# Nanobody substitutions against a Mobiluncus mulieris helix-turn-helix protein

The target, a DNA-binding helix-turn-helix protein from Mobiluncus mulieris: MSNAIAVRRVRLADMARKPREIRELDKALSAILKAIWIKSGLLQKDLGDEIGVSQDRISTVLRGLSPIGVGEADALCQALGLDLLPVLAAAEWMVYGQPPEGFTRQEQIDVAALFEAAARYRD

The starting nanobody: EVQLVESGGGLVQTGDSLRLSCAASGSTEEPSLMAWFRQAPGKQRELVARVNNYGSILYADFAKVRFTISRDTAKQTVYLQMSSLRPEDTAVYYCAVIVRYERYWGQGTQVTVSS

Predicted starting complex, target first:
């Protein structure tokens, strides 16, 4: 038996047990949501009650310590008066360093305003 | 730029009602959030109620029963109907809005509730 087979099986088991990583897009999304949440003046408890999650979940997500689900992000956006698509576009801009393609002029203006509002909270 | 004008405050007695108004002007864009905050002497400013551009309403726990927030989208005006006022409701009440992801505050209107 070659060691290559045993090494491959050990590596697969190790990868299957790894905790979920927080990717750069997750962090950027959290930074944008946090920036708008701070400006809103809302309590995290009240946001949690509105969207059906705990205050601890809101805190963890806004601090960038846990990935946010797409449905959860949409609910939080609505509570903050945001549209999900521009928020996601601004998050991608923060990660990849370039404005999104395929947006209308008005959509690009909206995304740029979100990007600028959130720039303080990156990393 | 965006200007906020609050009105409707005053001196009232316990059990009275008041209606606060806040009109936003100086911008062609609708606010994404309109809210009332209050600050009593020696305390931190706290949310009373918020309405967003989806029409969703959020109240602080102390406000849920006695206060009602509403908005007139055509006039860019938000209202706070306060009923059954108590001395602990004595505070400066501030209107706040978010327009293009920036927050704007009114100058505040005093509400004083006597025993």
């Amino acid at each position: 038996m070659s060691n290559a087979i045993a090494v491959r099986r050990v590596r697969l088991a190790d990868m299957a047990r790894k905790p979920r990583e927080i990717r750069e897009l997750d962090k950027a999304l959290s930074a944008i949501l946090k920036a708008i949440w701070i400006k809103s003046g809302l309590l995290q408890k009240d946001l949690g009650d509105e969207i059906g999650v705990s205050q601890d979940r809101i805190s963890t997500v806004l601090r960038g310590l846990s990935p946010i689900g797409v449905g959860e992000a949409d609910a939080l956006c609505q509570a903050l008066g945001l549209d999900l698509l521009p928020v996601l576009a601004a998050a991608e801009w923060m990660v990849y360093g370039q404005p999104p393609e395929g947006f209308t002029r008005q959509e690009q203006i909206d995304v740029a305003a979100l990007f600028e509002a959130a720039a303080r909270y990156r990393d | 730029e965006v200007q906020l004008v609050e009105s409707g405050g005053g001196l009232v007695q316990t059990g009275d009602s008041l209606r606060l108004s806040c009109a936003a002007s100086g911008s062609t864009e609708e606010p994404s959030l309109m809210a009332w905050f209050r600050q009593a002497p020696g305390k931190q400013r706290e949310l009373v109620a918020r309405v967003n551009n989806y029409g969703s309403i959020l109240y602080a726990d102390f406000a849920k029963v006695r206060f009602t927030i509403s908005r007139d989208t055509a006039k860019q005006t938000v209202y706070l109907q306060m009923s059954s006022l108590r001395p602990e409701d004595t505070a400066v009440y501030y209107c706040a809005v978010i327009v293009r992801y920036e927050r704007y505050w009114g100058q505040g209107t005093q509400v004083t509730v006597s025993s």

The site centres on two target loops, Gly41 to Leu42 and Gly81 to Asp83, and the helices around them. The binder's CDR2 faces target Glu50 and the stretch from Gln78 to Asp83, CDR1 meets Ser40 and Gly81, and CDR3 covers Lys39 and a nonpolar patch around Leu114. Numbering is sequential along each chain rather than by an antibody scheme.

All structures and outcomes here are computed, and none has been confirmed by experiment.

## Ser56 to Met

Binder Ser56, in CDR2, hydrogen-bonds to target Glu50. For the Met56 mutant, predicted affinity declines sharply, and the starting design stays. No reliable binding mode emerges, plausibly because methionine lacks the hydroxyl and needs more room.

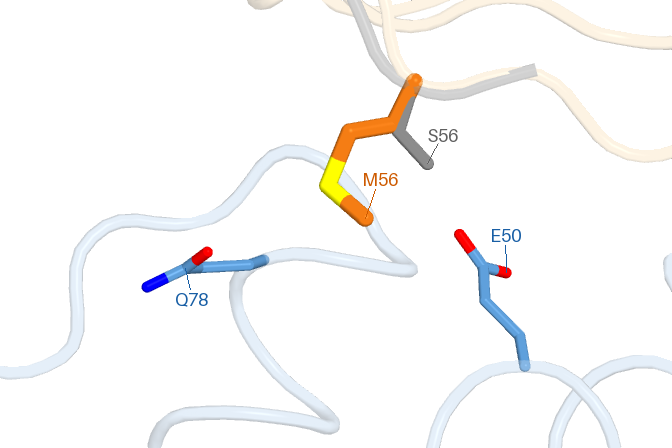
Ser56 to Met laid onto the earlier pose, with the old side chain gray, the new one orange, and target Glu50 and Gln78 blue. The close-ups each come from a single predicted structure, whose polar contacts are dashed; the text goes by what most predictions agree on, which may be fewer bonds.

## Tyr101 to Asn

In CDR3, Tyr101 rests against target Ile36, Leu82, Ala113 and Leu114, while its backbone hydrogen-bonds to Lys39. With asparagine, modelled affinity is greatly diminished versus the running best. The complex is uncertain, but a short polar amide probably cannot cover this nonpolar patch.

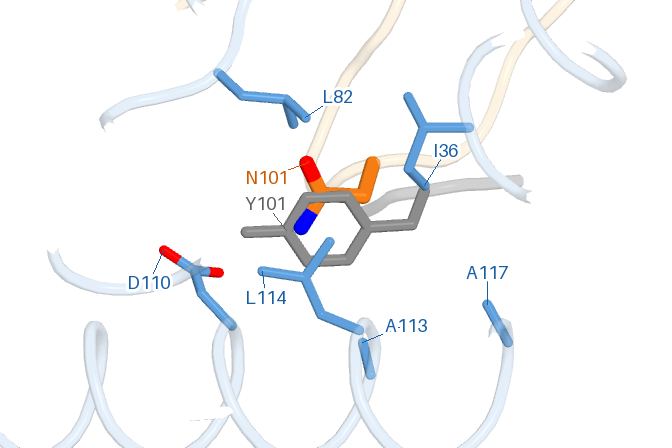
Tyr101 to Asn, with target Ile36, Leu82, Ala113 and Leu114.

## Tyr54 to Arg and Glu102 to Asp

Tyr54, in CDR2, lies against target Gln78 and Gly81 and hydrogen-bonds to Asp83 and the Leu82 backbone. Glu102, in CDR3, forms a salt bridge with target Lys39. Swapping in arginine and aspartate is predicted to weaken binding. Neither is kept, and without a dependable structure this mutant cannot show which is responsible.

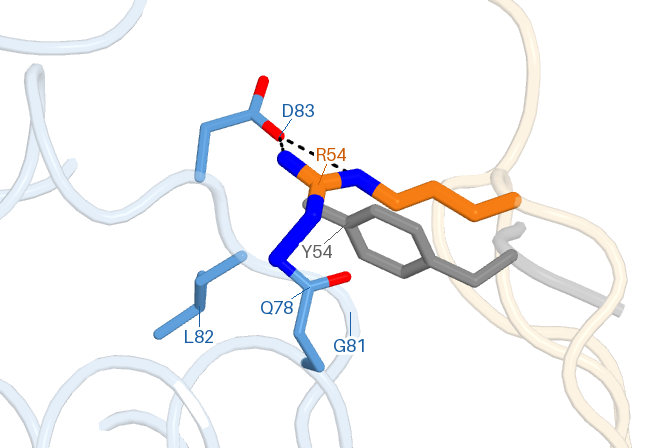
Tyr54 to Arg, with target Gln78, Gly81, Leu82 and Asp83.

## Ser32 to Phe

Ser32, in CDR1, sits against target Gly81. For the Phe32 mutant, computed affinity falls steeply. The binder cannot be placed with confidence; a large ring may not fit so near the target's backbone.

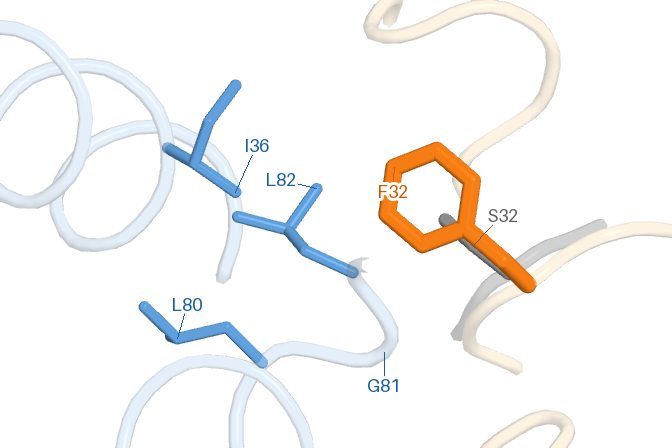
Ser32 to Phe, with target Ile36, Leu80, Gly81 and Leu82.

## Ile57 to Leu

Ile57, in CDR2, has no consistent contact with the target. With leucine, predicted affinity improves over the running best, and the substitution is carried forward. Leu57 only grazes target Glu50, so its contacts do not explain the gain.

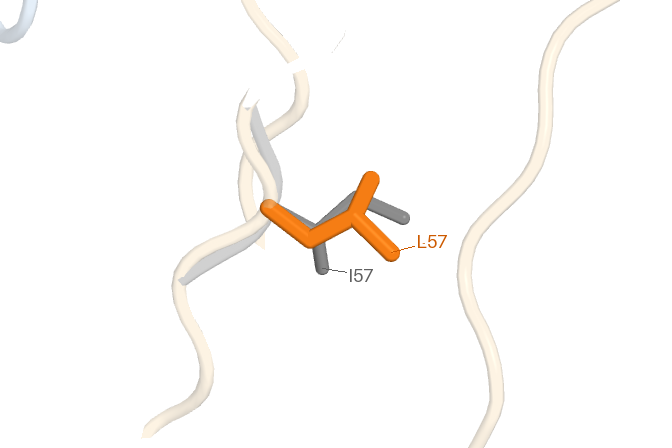
Ile57 to Leu, with no target residue near enough to draw.

## Tyr54 to His

Binder Tyr54 still touches target Gln78, Gly81, Leu82 and Asp83. Swapping in histidine is expected to leave a weaker binder. His54 lies against Gln78 and Gly81 and hydrogen-bonds to Gln78 and Asp83, but the bond to the Leu82 backbone is gone. Its shorter reach may account for the decline.

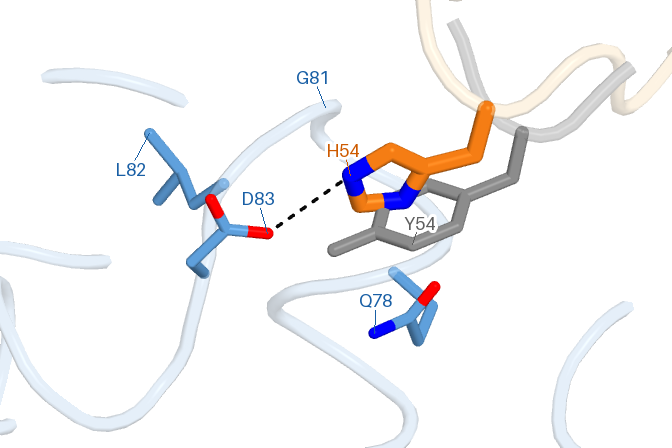
Tyr54 to His, with target Gln78, Gly81, Leu82 and Asp83.

## Tyr54 to Gln and Arg100 to Phe

Binder Tyr54 has the same partners. Arg100, in CDR3, initially paired with target Asp110 but now only brushes it, Gln106, Ile109 and Ala113. For this double mutant, predicted affinity drops greatly, and no trustworthy complex results. Glutamine may fall short of tyrosine's partners, though phenylalanine could also be responsible.

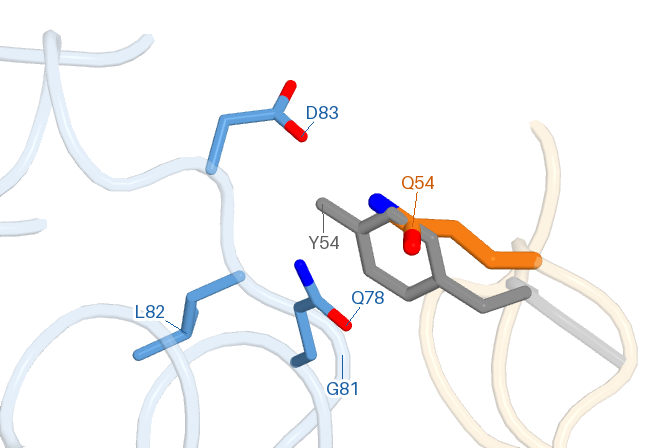
Tyr54 to Gln, with target Gln78, Gly81, Leu82 and Asp83.

## Glu102 to Asp

In the running best, Glu102 forms salt bridges with target Lys39 and Arg120. With aspartate alone, modelled affinity is much diminished and the binding mode is unclear. Since the charge is unchanged, the shorter side chain probably fails to reach these partners well.

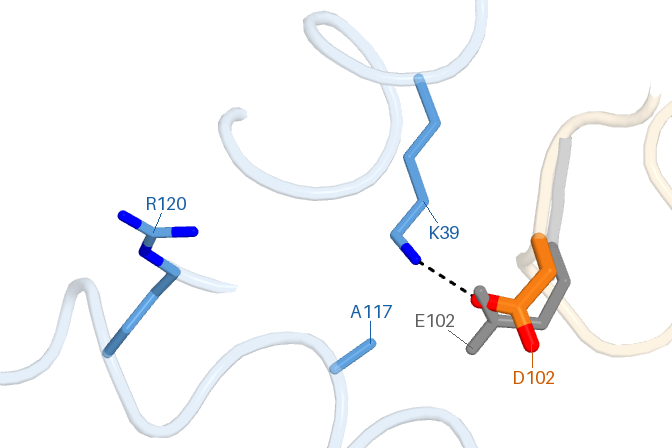
Glu102 to Asp, with target Lys39, Ala117 and Arg120.

## Tyr101 to Arg

Binder Tyr101 covers target Ile36, Leu82, Ala113 and Leu114. Swapping in arginine is predicted to leave a far weaker binder, with no reliable placement. Taken with the asparagine mutant, this suggests that the patch needs nonpolar surface, which the tyrosine ring supplies without burying a charge.

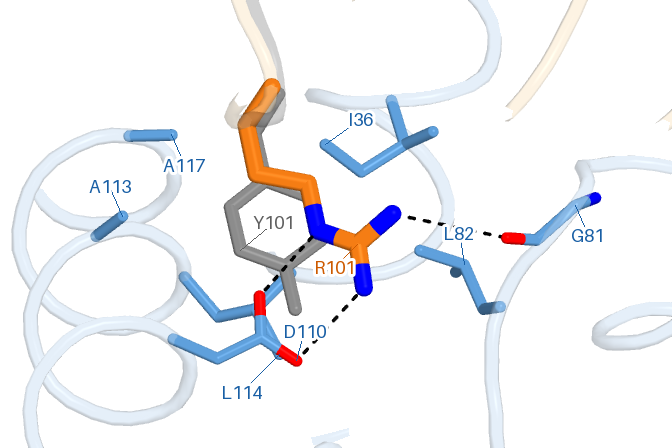
Tyr101 to Arg, with target Ile36, Leu82, Ala113 and Leu114.

## Tyr54 to Arg and Arg100 to Lys

Binder Tyr54 hydrogen-bonds to target Asp83 and the Leu82 backbone, while Arg100 skims the surface around target Asp110. For this double mutant, predicted affinity improves, and both substitutions join the running best.

Arg54 forms a salt bridge with Asp83, lies against Gln78 and Gly81, and hydrogen-bonds to Gln78 and the Gly81 and Leu82 backbones. Lys100 makes no lasting contact, and binder Asn52 gains a bond to the target's Ala79 backbone. Arginine's long, positive side chain appears to suit Asp83 and the nearby carbonyls, although neither substitution is tested alone. The earlier decline with Arg54 probably owes more to its companion, Asp102.

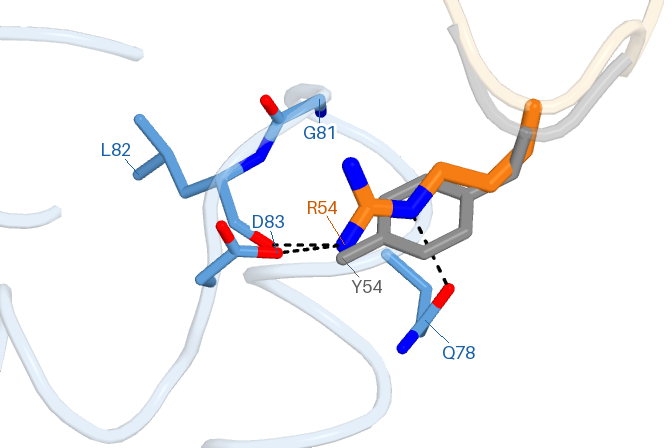
Tyr54 to Arg, with target Gln78, Gly81, Leu82 and Asp83.

## Arg50 to His

Arg50, in CDR2, leans on target Leu42, forms a salt bridge with Glu50 and hydrogen-bonds to the Ala79 backbone. With histidine, computed affinity falls far below the running best. The structure is uncertain, but a shorter, mostly neutral side chain is unlikely to keep these interactions.

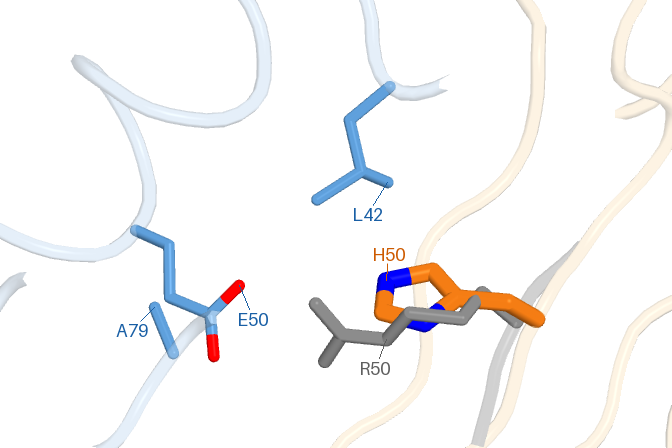
Arg50 to His, with target Leu42, Glu50 and Ala79.

## Asn52 to Asp and Ser56 to Asn

In CDR2, Asn52 hydrogen-bonds to the backbone of target Gln78 and Ala79, and Ser56 to target Glu50. Swapping in this pair is expected to weaken binding greatly, and no dependable complex emerges. Aspartate cannot donate hydrogen bonds to carbonyls, and asparagine may crowd position 56; either could explain the loss.

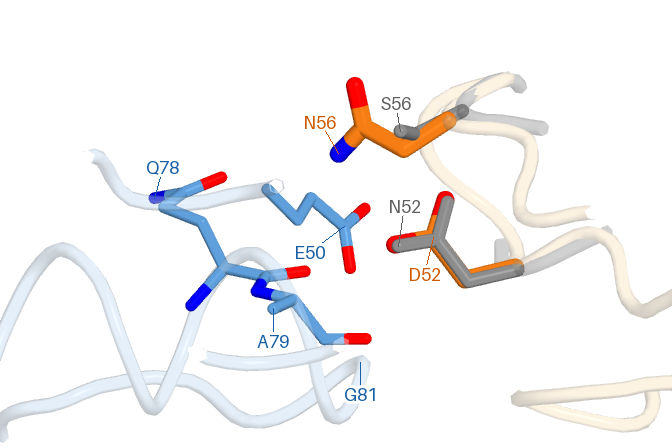
Asn52 to Asp and Ser56 to Asn laid onto the earlier pose, with target Glu50, Gln78, Ala79 and Gly81.

## Ser56 to Thr

Binder Ser56 retains its hydrogen bond to target Glu50. For the Thr56 mutant, predicted affinity declines sharply, and the geometry is unresolved. Threonine keeps a hydroxyl, so that group alone seems insufficient. Every replacement tried here is larger than serine, which suggests limited space.

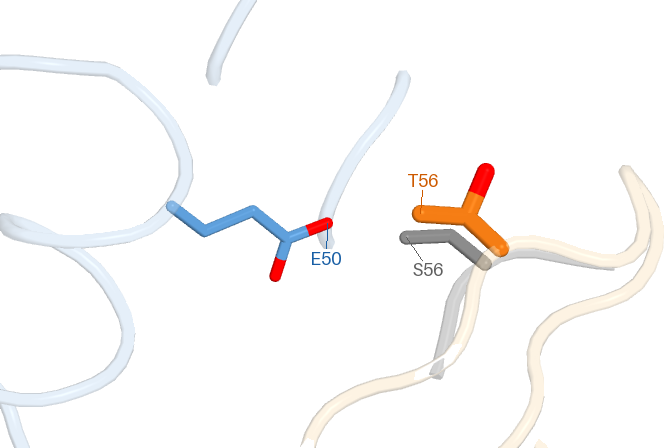
Ser56 to Thr, with target Glu50.

## Leu33 to Trp

Leu33, in CDR1, rests on target Ser40. With tryptophan, modelled affinity is greatly diminished versus the running best. The binder has no convincing placement, perhaps because the rigid indole holds the surfaces apart.

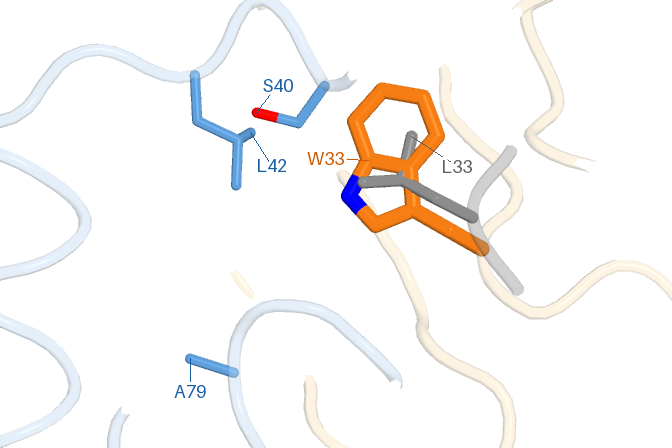
Leu33 to Trp, with target Ser40, Leu42 and Ala79.

## Leu33 to Met

Binder Leu33 again starts against target Ser40. Swapping in methionine is predicted to give a stronger binder, which becomes the running best. Met33 keeps the Ser40 contact, while binder Arg54 loses its packing against target Gln78 but still hydrogen-bonds to it. The contacts do not explain the gain, though a flexible, unbranched chain may fit more easily.

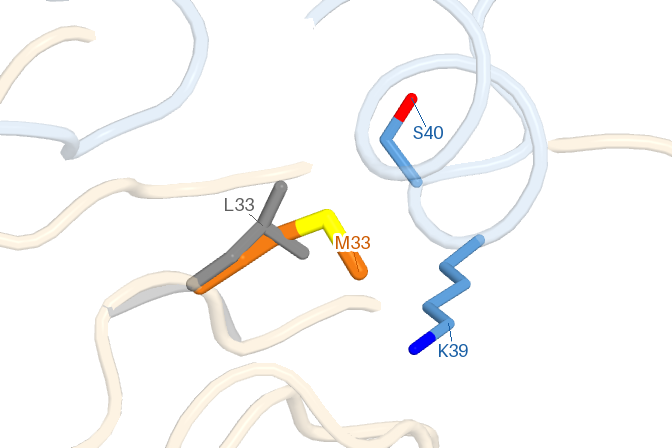
Leu33 to Met, with target Lys39 and Ser40.

## Arg54 to Lys and Arg103 to Pro

Binder Arg54 pairs with target Asp83 and hydrogen-bonds to Gln78, Gly81 and Leu82. Arg103, in CDR3, lies against target Lys39 and bonds to the Ile38 and Lys39 backbones. For this double mutant, predicted affinity holds about steady, and the running best is unchanged.

Lys54 keeps the salt bridge and touches Gln78 and Gly81, and Pro103 still meets Lys39. The arginines' hydrogen bonds disappear, as does a like-charge approach between binder Asp61 and target Asp46. Those bonds may be dispensable, or the changes may offset one another.

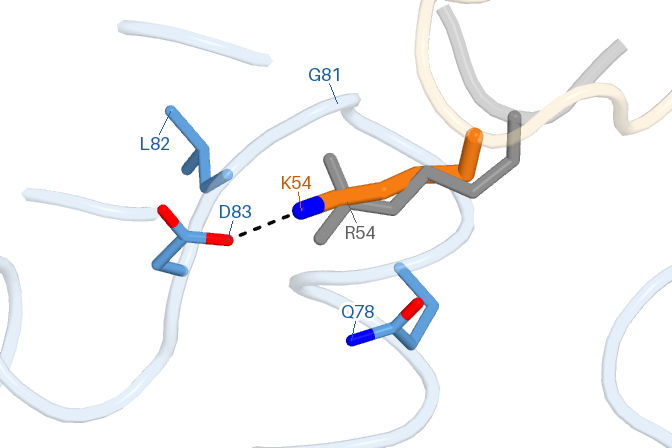
Arg54 to Lys, with target Gln78, Gly81, Leu82 and Asp83.

## The resulting design and what the target wants

The best design overall: EVQLVESGGGLVQTGDSLRLSCAASGSTEEPSMMAWFRQAPGKQRELVARVNNRGSLLYADFAKVRFTISRDTAKQTVYLQMSSLRPEDTAVYYCAVIVKYERYWGQGTQVTVSS

It carries Leu33 to Met, Tyr54 to Arg, Ile57 to Leu and Arg100 to Lys. Its predicted binding is far better than the starting design's, with a confidently modelled interface.

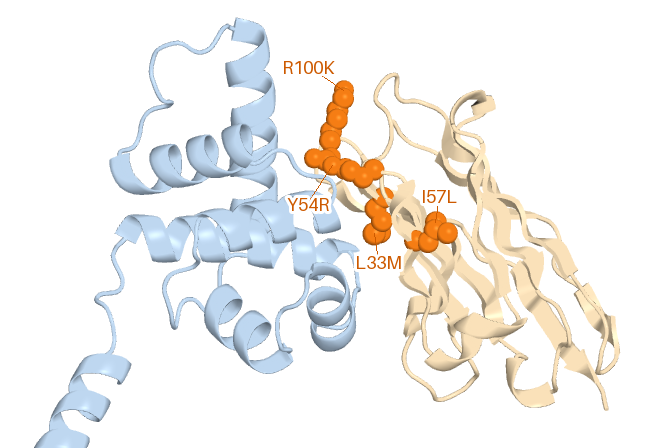
The final complex, with the target pale blue, the binder pale orange and the substituted side chains as orange spheres.

In CDR3, the predictions favor tyrosine at 101 over the target's nonpolar patch and glutamate at 102 to reach Lys39 and Arg120. In CDR2, they favor Arg50 and a small Ser56 facing target Glu50, probably with a hydrogen-bond donor at 52 and a long positive side chain at 54 facing target Asp83. They also prefer a small residue at binder position 32, flexible methionine at 33 and leucine at 57. Positions 100 and 103 seem more tolerant, though both are tested only in paired substitutions.

The predictions argue against large rings at 32 or 33, extra bulk at 56, a polar or charged replacement for the ring at 101, and shorter side chains at 50 or 102.